# Designing an antibody against archaeal RNA polymerase subunit H

An arginine on a loop of the target, met by three antibody glutamates, is the most distinctive residue of this site. The target is subunit H of an archaeal DNA-directed RNA polymerase, and the binder is an antibody Fv. All structures and binding effects here are computed, not measured.

Target sequence: MPDGGKIDVSLNNLVPKHEVISKSEEDKLLEAIGIRKQQLPKLKVTDPQCKLLGAKIGDVVKISRTDMGPNYYYRRVVK

Starting design: VH: QVQLQQSGAELMKPGASVKISCKATGYTFTDGDMEWVKQRPGHGLEWIGEIRPESGKIHYNEKFKGKATFTADKSSNTAYMQLSSLTSEDSAVYYCAREEDSYDLEIDYWGQGTSVTVSS VL: DIKMTQSPSSMYASLGERVTITCKASQDIDDYLNWFQQKPGKSPKTLIYRADSLADGVPSRFSGSGSGQDYSLTISSLEYEDMGIYYCLQDKSTRLTFGSGTKLEIK

In silico complex, binder last:
């Protein structure tokens, strides 16, 4: 049984970086793109990425894809 | 059980200011936005604006900029709206309403309303 | 601001009748449309959110439909307790706007 089988996703350009953004950054994001928070795609709090980040319900997670250009995706953590 | 308890009716003189409270119970106050809505007899519902209690971020309807001022007190789980320079046009029932942050983000609970009457 | 055109402004209907109220948005609101009921002397109550999702505790005779700019609230069989004023609200934009309301009275 692989007992240390975690992959270090920070070293793999094909695996997007996930990070919780601050409420200040969240407010700026929503204002800049002109949407309400409810319009963000959802990410369940039980998702492994939420566990790794310590993300909580109501957080916004930024997903960065550097191997496909400067693309950022945002998801709202929900139950 | 979610409840929004608003302060009582106000009889005011023209030119005065009034502060309406909306105390939230039964949920985490910082888990969503608080909306404020005006209802004059015969004029339906009119959105005044919203406050996000967690960050203090506010959006006002342009019509109410300079008239309404929102605050939120996290320690008492209470949102406030102050109306300044009152005129008879401000006589209305005012509602607070919750927009929940942790679920499908809809307005799901309304306060009981606060009647403000501005003497002519 | 997104303008919400609600019709009719008032109507009379009989018990058991199917009732339909409409809202038209001045632009596509992508199903971010809500319906509220306000009974005489009471605060508004949420009936429908996200165009067609029934709020908790709302009777199944209420339903919502529509997409884009055109939305409807339907009461499949009118009951006496349904008398009141109905409002739509768009929450697509950061500046929320209500429809003008529909007063529903029973003959």
């Amino acid at each position: 049984m692989p007992d240390g089988g975690k992959i270090d996703v920070s070293l793999n350009n094909l695996v997007p970086k996930h990070e919780v953004i601050s409420k200040s950054e969240e407010d700026k994001l929503l204002e800049a793109i002109g949407i309400r928070k409810q319009q963000l795609p959802k990410l369940k709090v039980t998702d492994p990425q939420c566990k790794l980040l310590g993300a909580k319900i109501g957080d916004v997670v930024k997903i960065s894809r550097t191997d496909m250009g400067p693309n950022y995706y945002y998801r709202r953590v929900v139950k | 059980q979610v409840q929004l308890q608003q302060s009582g009716a106000e009889l005011m003189k023209p030119g005065a200011s009034v502060k309406i409270s909306c105390k939230a119970t039964g949920y985490t106050f910082t888990d969503g936005d608080m909306e404020w809505v005006k209802q004059r007899p015969g004029h339906g519902l009119e959105w005044i604006g919203e406050i996000r209690p967690e960050s203090g971020k506010i959006h006002y309807n342009e019509k109410f900029k300079g008239k309404a001022t929102f605050t939120a007190d996290k320690s008492s789980n209470t949102a406030y709206m102050q109306l300044s320079s009152l005129t008879s046009e401000d006589s209305a029932v005012y509602y607070c309403a919750r927009e929940e942050d942790s679920y499908d983000l809809e307005i799901d609970y309304w306060g009981q309303g606060t009647s403000v009457t501005v003497s002519s | 601001d997104i303008k919400m055109t609600q019709s009719p402004s008032s109507m009379y209907a009989s018990l058991g009748e199917r009732v339909t109220i409409t809202c038209k948005a001045s632009q596509d609101i992508d199903d971010y449309l809500n319906w509220f009921q306000q009974k005489p002397g009471k605060s508004p109550k949420t009936l429908i959110y996200r165009a067609d999702s029934l709020a908790d505790g709302v009777p199944s005779r209420f339903s919502g439909s529509g997409s884009g700019q055109d939305y409807s609230l339907t009461i499949s069989s009118l009951e006496y307790e349904d008398m009141g004023i109905y409002y739509c609200l768009q929450d697509k934009s950061t500046r929320l706007t209500f429809g003008s309301g529909t007063k529903l009275e029973i003959k």

Binder residues are marked HC (heavy chain) or LC (light chain) and numbered sequentially along each chain; unmarked residues are the target's. The arginine is Arg36, initially paired with HC Glu35, HC Glu50 and HC Glu99. Each round mutates the template, the best design so far, and is compared with it.

## Round 1: glutamate in place of HC Asp101, valine in place of HC Ser102

In CDR-H3, HC Asp101 forms a salt bridge with Lys37, while HC Ser102 grazes Ile57 and Val78. What affinity change is expected?

Prediction: None to speak of, so the template stays. The glutamate keeps the salt bridge and the valine rests against Ile57. The longer acid seems to do the same job.

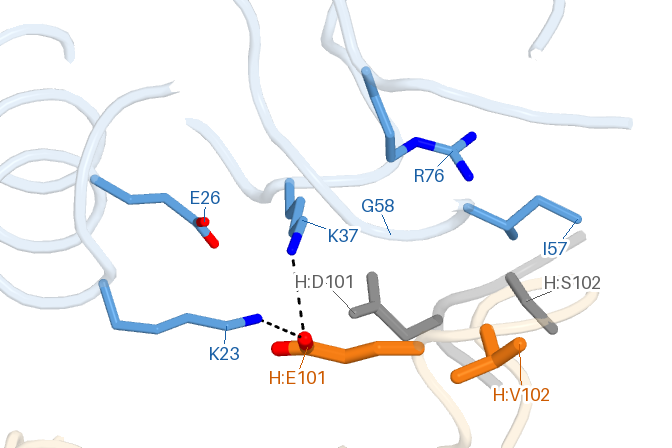
Glutamate at HC 101 and valine at HC 102 near Lys37 and Ile57, with old side chains gray, new ones orange and target residues blue. Throughout, dashed lines are the polar contacts of just the one model drawn; the text follows the consensus of the predictions, so the two can differ.

## Round 2: isoleucine in place of HC Leu105, tryptophan in place of LC Leu96

HC Leu105 lies against Lys37, Gln38 and Arg76, and LC Leu96, in CDR-L3, against Arg36. Would this variant bind any differently?

Prediction: Yes, far more weakly. It has no reliable modelled placement, so new contacts are unknown. Tryptophan's bulk may crowd Arg36.

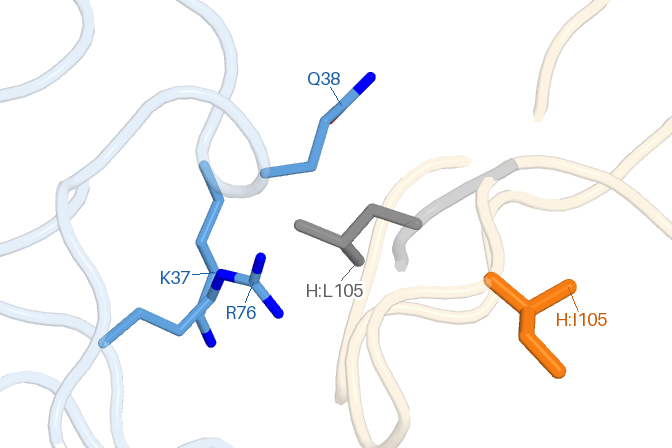
Isoleucine at HC 105 with Lys37, Gln38 and Arg76.

## Round 3: glycine in place of HC Asp101, alanine in place of HC Ser102, arginine in place of LC Tyr32, tyrosine in place of LC Asp91

The HC pair meets Lys37 and brushes Ile57. LC Tyr32, in CDR-L1, leans on Gln38 and Gln39; LC Asp91 touches Arg36 and hydrogen-bonds to Gln38. How would you characterise the effect?

Prediction: Unfavourable; binding suffers and the pose is uncertain. Removing two acids and adding an arginine probably suits this basic stretch poorly.

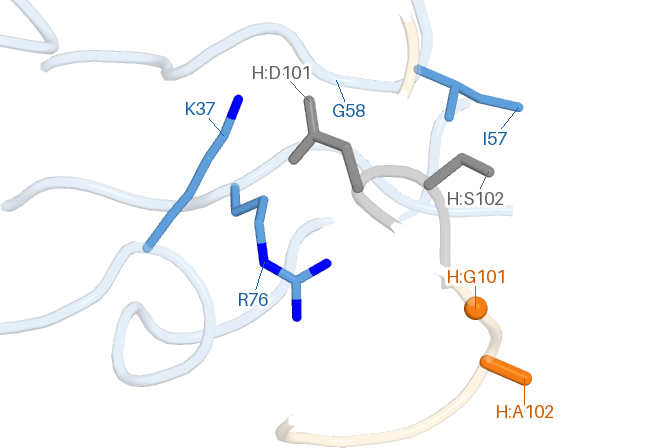
Glycine at HC 101 and alanine at HC 102, overlaid on the earlier pose near Lys37 and Ile57.

## Round 4: arginine in place of HC Ser102, serine in place of HC Leu105, glutamine in place of HC Glu106, glycine in place of LC Tyr32

HC Leu105 and LC Tyr32 both contact Gln38, HC Ser102 skims Ile57, and HC Glu106 has no steady partner. How would binding shift?

Prediction: It would likely weaken. No dependable pose emerges, perhaps because shrinking two large side chains strips the packing around Gln38.

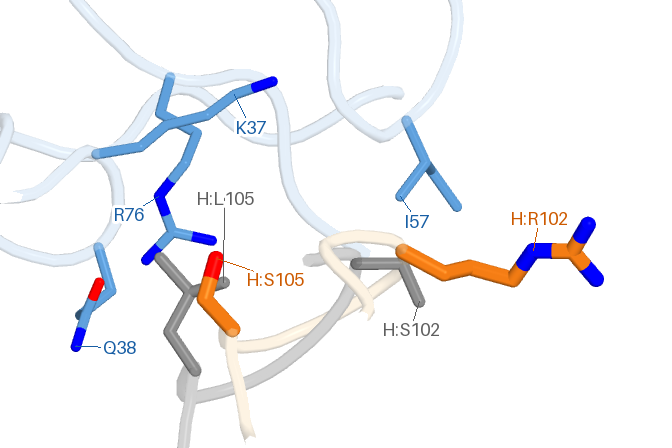
Serine at HC 105 and arginine at HC 102 with Lys37, Gln38, Ile57 and Arg76.

## Round 5: aspartate in place of HC Arg52, asparagine in place of LC Ser93

HC Arg52, in CDR-H2, forms salt bridges with Glu26 and Asp27 on a target helix. LC Ser93 hardly reaches Arg36. Would this mature affinity?

Prediction: No, it erodes affinity sharply. The fit is unresolved, but an aspartate facing two acids would plausibly turn attraction into repulsion.

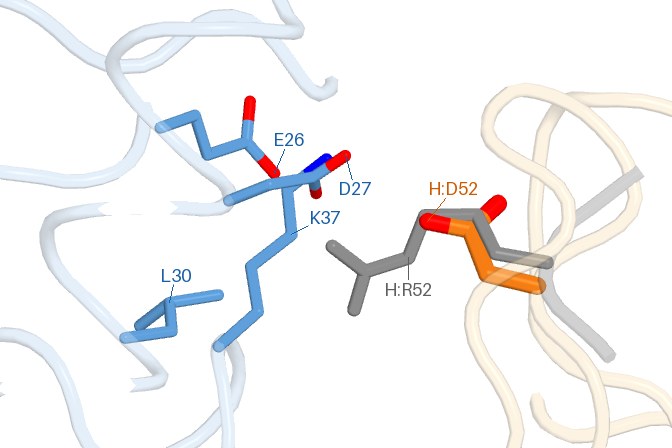
Aspartate at HC 52 with Glu26 and Asp27.

## Round 6: alanine in place of HC Ser55, glycine in place of LC Asp91

HC Ser55 hydrogen-bonds to Asp27, and LC Asp91 to Gln38. What affinity change is expected?

Prediction: A decrease, with no trustworthy pose. Both side chains lose their ability to hydrogen-bond, and either loss could matter.

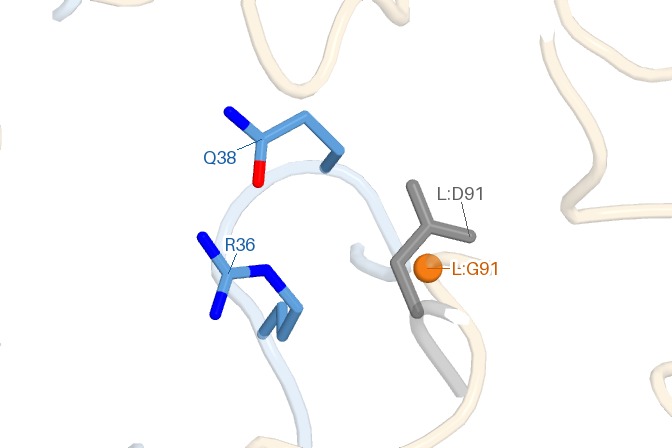
Glycine at LC 91 with Arg36 and Gln38.

## Round 7: asparagine in place of HC Asp101, proline in place of LC Leu96

The aspartate pairs with Lys37 and the leucine touches Arg36. Would this variant bind any differently?

Prediction: Yes, more weakly, and its placement is unclear. Asparagine cannot form a salt bridge, and proline may distort CDR-L3.

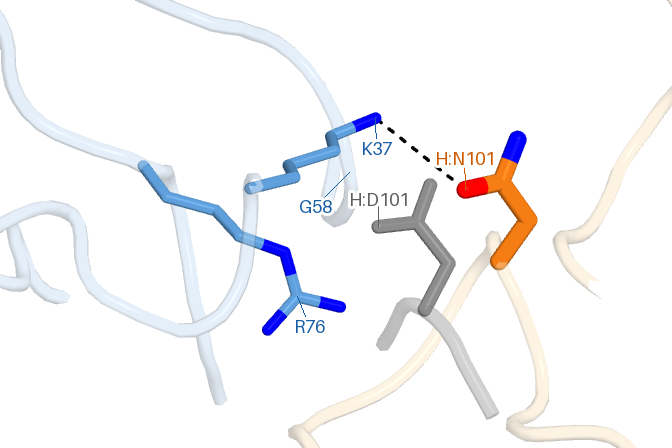
Asparagine at HC 101 with Lys37 and Arg76.

## Round 8: glycine in place of HC Ser55, glutamate in place of LC Asp91

These residues hydrogen-bond to Asp27 and Gln38, respectively. How would you characterise the effect?

Prediction: Unfavourable; binding suffers, with no settled pose. LC 91 keeps its charge, so the lost hydroxyl or the acid's extra length may be responsible.

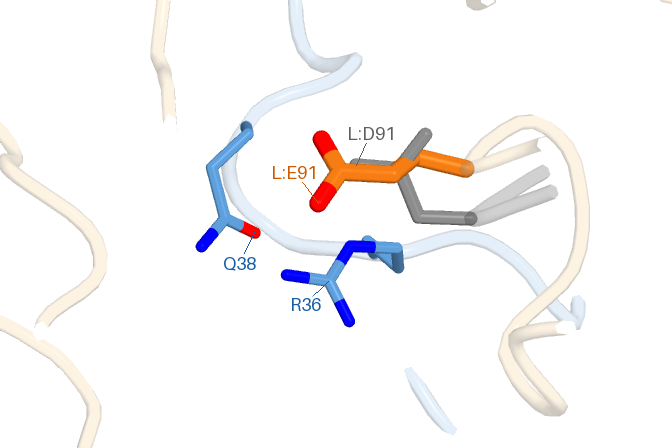
Glutamate at LC 91 with Arg36 and Gln38.

## Round 9: tyrosine in place of HC Arg52, glycine in place of LC Ser93

The arginine bridges Glu26 and Asp27, while the serine grazes Arg36. How would binding shift?

Prediction: It would likely weaken greatly. The new contacts are uncertain, but neutral tyrosine presumably cannot replace two salt bridges.

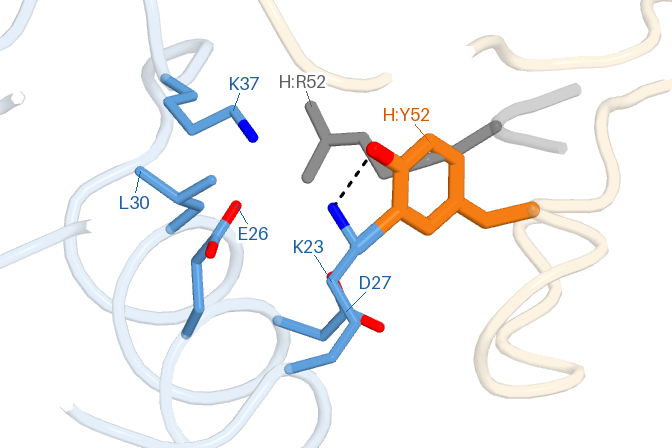
Tyrosine at HC 52 with Lys23, Glu26 and Asp27.

## Round 10: glutamate in place of HC Asp33, asparagine in place of HC Arg52, alanine in place of HC Glu99, isoleucine in place of LC Leu96

HC Asp33 has no steady contact, HC Arg52 holds Glu26 and Asp27, and the other two meet Arg36. Would this mature affinity?

Prediction: No, it erodes affinity severely, leaving no credible pose. Giving up salt bridges at two places is the likely cost.

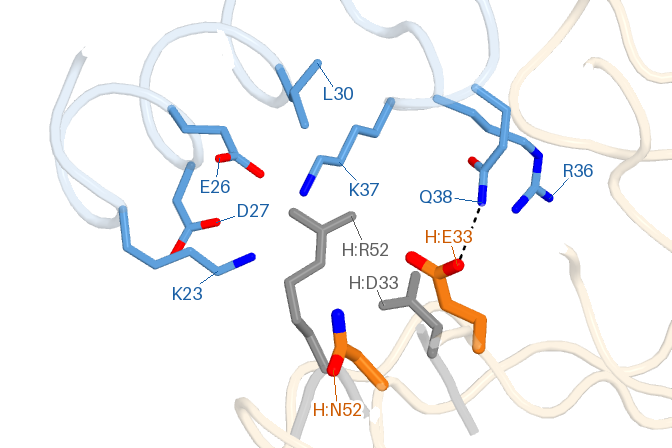
Asparagine at HC 52 and glutamate at HC 33 with Glu26, Asp27 and Arg36.

## Round 11: tyrosine in place of HC Arg52, leucine in place of HC Lys57, threonine in place of HC Ser102, isoleucine in place of HC Leu105

HC Arg52 and HC Lys57 together pair with Glu26, Asp27 and Glu31. HC Ser102 brushes Ile57, and HC Leu105 contacts Lys37, Gln38 and Arg76. What affinity change is expected?

Prediction: A decrease. The pose is doubtful, and losing both positive charges facing the acidic helix may mask whatever the CDR-H3 mutations do.

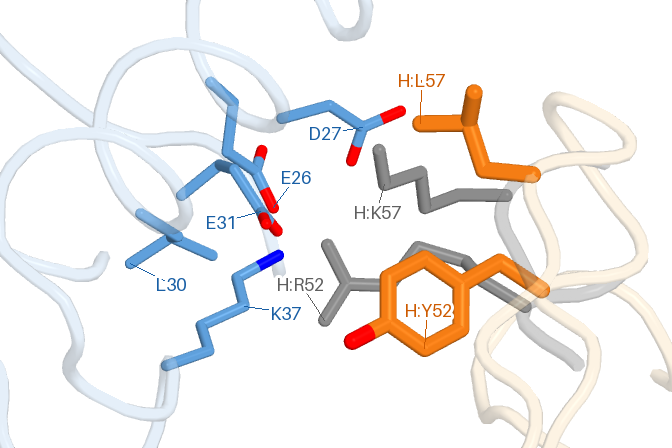
Tyrosine at HC 52 and leucine at HC 57, overlaid on the earlier pose near Glu26, Asp27 and Glu31.

## Round 12: lysine in place of HC Ser55, arginine in place of LC Lys92

The serine hydrogen-bonds to Asp27. LC Lys92 rests on Gln39 and bonds to it through the backbone. Would this variant bind any differently?

Prediction: Yes, more weakly, without a reliable pose. Lysine might seem to suit Asp27, but may be too long to replace a short hydrogen bond.

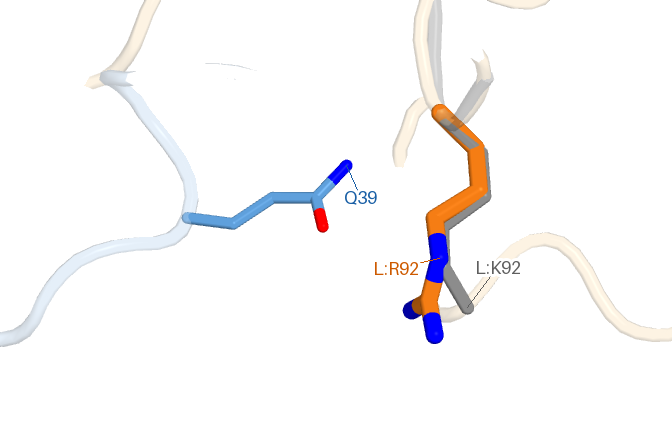
Arginine at LC 92, overlaid on the earlier pose beside Gln39.

## Round 13: isoleucine in place of HC Asp33, threonine in place of LC Asp52

Neither aspartate, in CDR-H1 and CDR-L2 respectively, contacts the target steadily. How would you characterise the effect?

Prediction: Favourable; binding improves, and both mutations enter the template. Neither new residue makes a steady contact, and HC Arg52 now lies near the like-charged Lys23, so the contacts do not explain the gain.

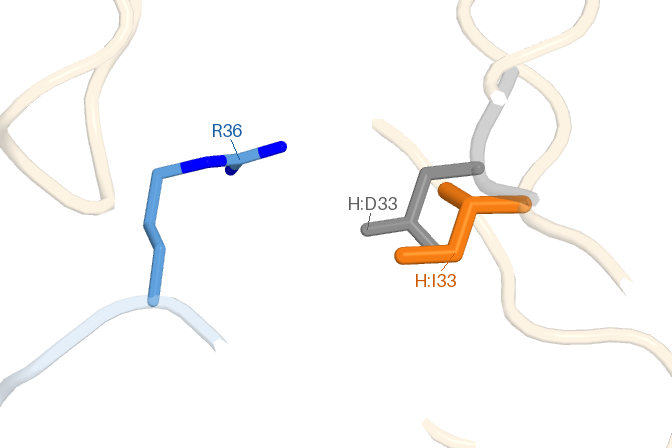
Isoleucine at HC 33 with Arg36.

## Round 14: arginine in place of HC Lys57, threonine in place of HC Ser102, aspartate in place of HC Tyr103, isoleucine in place of HC Leu105

HC Lys57 touches Asp27 and pairs with Glu31. HC Ser102 now shares a backbone hydrogen bond with Lys79. HC Tyr103 rests on Lys79 and bonds through its backbone to Arg76, while HC Leu105 contacts Lys37, Gln38 and Arg76. How would binding shift?

Prediction: It would probably strengthen, and all four mutations join the template. The arginine lies against Asp27 without the Glu31 bridge, and the threonine only skims the target around Ile57. The aspartate touches Ile57 and keeps the Arg76 bond; the isoleucine retains leucine's partners. An acid may suit the neighbourhood of Arg76 and Lys79, though no mutation is tested alone. Isoleucine's presence here suggests that its companions caused the losses in rounds 2 and 11.

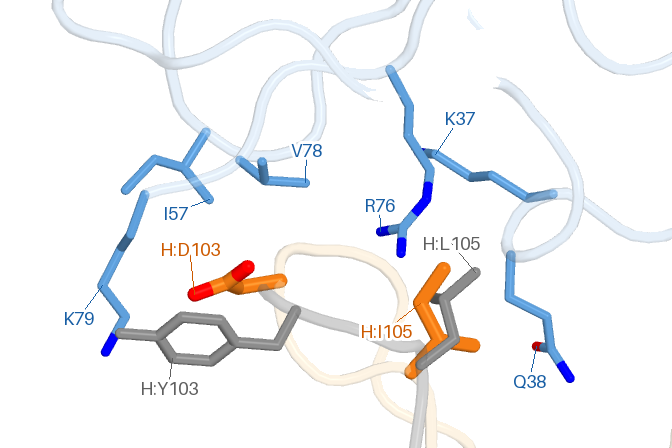
Aspartate at HC 103 and isoleucine at HC 105 with Lys37, Gln38, Ile57, Arg76 and Lys79.

## Round 15: leucine in place of HC Asp101, tyrosine in place of LC Lys92

HC Asp101 now forms salt bridges with Lys23 and Lys37, though it sits near Glu26. LC Lys92 contacts Gln39. Would this mature affinity?

Prediction: No, it erodes affinity steeply, and the pose is unresolved. Leucine probably leaves both target lysines without their acidic partner.

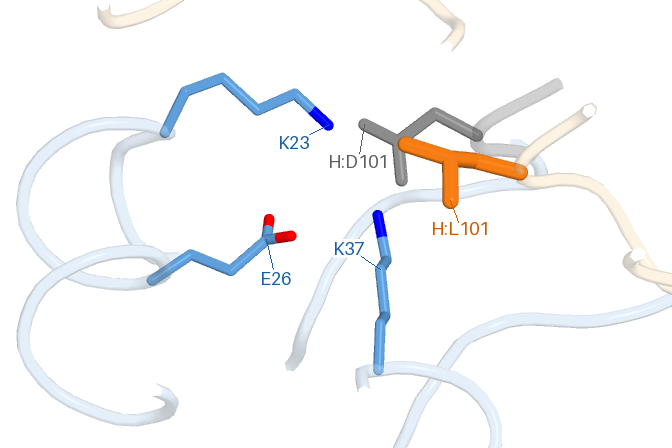
Leucine at HC 101 with Lys23, Glu26 and Lys37.

## Round 16: glutamine in place of HC Arg52, glycine in place of HC Ser55

Both residues hold Asp27; the arginine also pairs with Glu26, despite nearby Lys23 and Lys37. What affinity change is expected?

Prediction: A large decrease, with no dependable pose. Any relief from like charges is apparently outweighed by losing the grip on the acids.

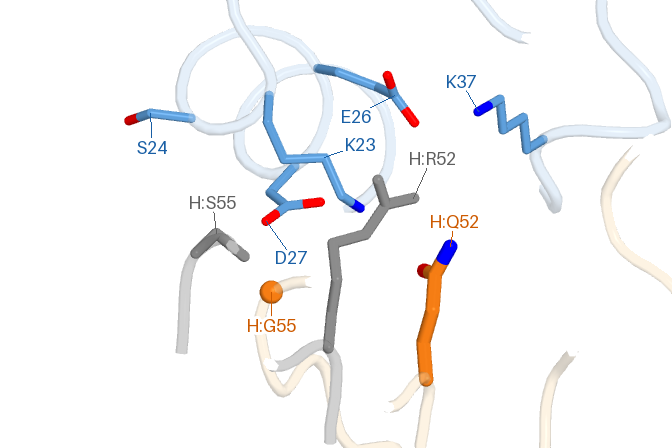
Glutamine at HC 52 and glycine at HC 55 with Lys23, Glu26 and Asp27.

## Round 17: threonine in place of HC Ser55, tyrosine in place of HC Glu106

The serine hydrogen-bonds to Asp27, while the glutamate has no steady partner. Would this variant bind any differently?

Prediction: Yes, more strongly, and it becomes the template. Threonine keeps the hydrogen bond and also presses against Lys23 and Asp27, plausibly through its extra methyl group. HC Arg52 shifts its packing from Asp27 to Lys23, and LC Asp91 loses one bond to Gln38. The tyrosine makes no steady contact but could contribute indirectly.

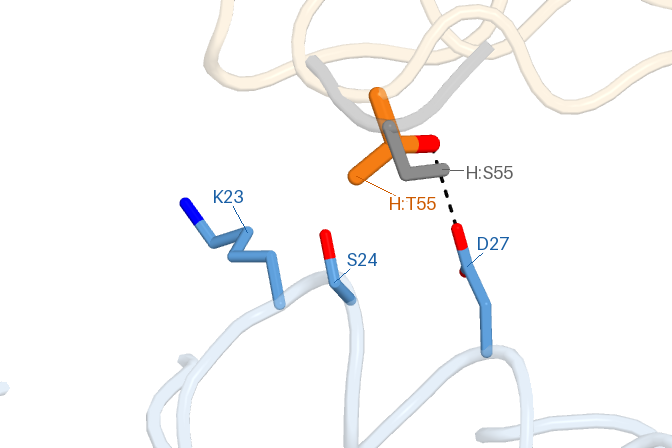
Threonine at HC 55 with Lys23, Ser24 and Asp27.

## The resulting design

The best design combines rounds 13, 14 and 17. It is predicted to bind far better than the start, with a confidently modelled interface.

Final design: VH: QVQLQQSGAELMKPGASVKISCKATGYTFTDGIMEWVKQRPGHGLEWIGEIRPETGRIHYNEKFKGKATFTADKSSNTAYMQLSSLTSEDSAVYYCAREEDTDDIYIDYWGQGTSVTVSS VL: DIKMTQSPSSMYASLGERVTITCKASQDIDDYLNWFQQKPGKSPKTLIYRATSLADGVPSRFSGSGSGQDYSLTISSLEYEDMGIYYCLQDKSTRLTFGSGTKLEIK

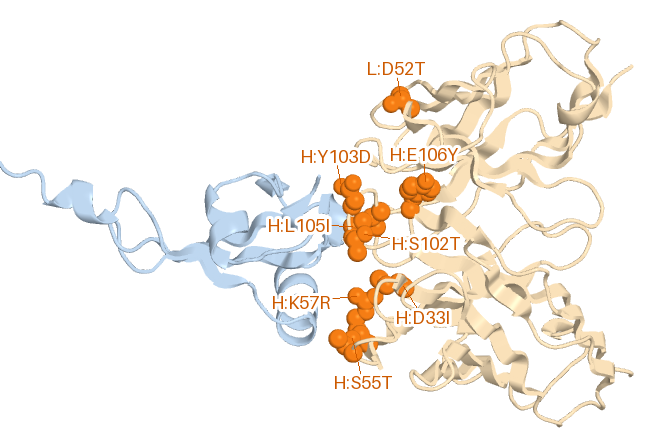
The final complex, with the target pale blue, the binder pale orange and the mutated side chains as orange spheres.

## What does this target want from a binder?

On the acidic helix, the predictions favour arginine at HC 52 for Glu26 and Asp27, a small hydroxyl side chain at HC 55 and a positive residue at HC 57. In the final model, HC Arg57 also forms a salt bridge with Asp27.

Around the basic residues they favour acids: HC Glu50 and HC Glu99 for Arg36, and aspartate or glutamate at HC 101, although HC Asp101 finally keeps only a backbone bond to Lys37. HC Thr102 and HC Asp103 cover Ile57, with the aspartate also hydrogen-bonding to Arg76 and Lys79.

Along Lys37, Gln38 and Gln39, they favour packing from leucine or isoleucine at HC 105 and from LC Tyr32, plus backbone bonds from LC Asp91 and LC Lys92.

Every variant that replaces HC Arg52, LC Tyr32, LC Asp91, LC Lys92 or LC Leu96, neutralises HC 101 or removes the HC 55 hydroxyl is predicted to bind worse. These mutations always come with others, so individual blame is uncertain, but the predictions favour avoiding them.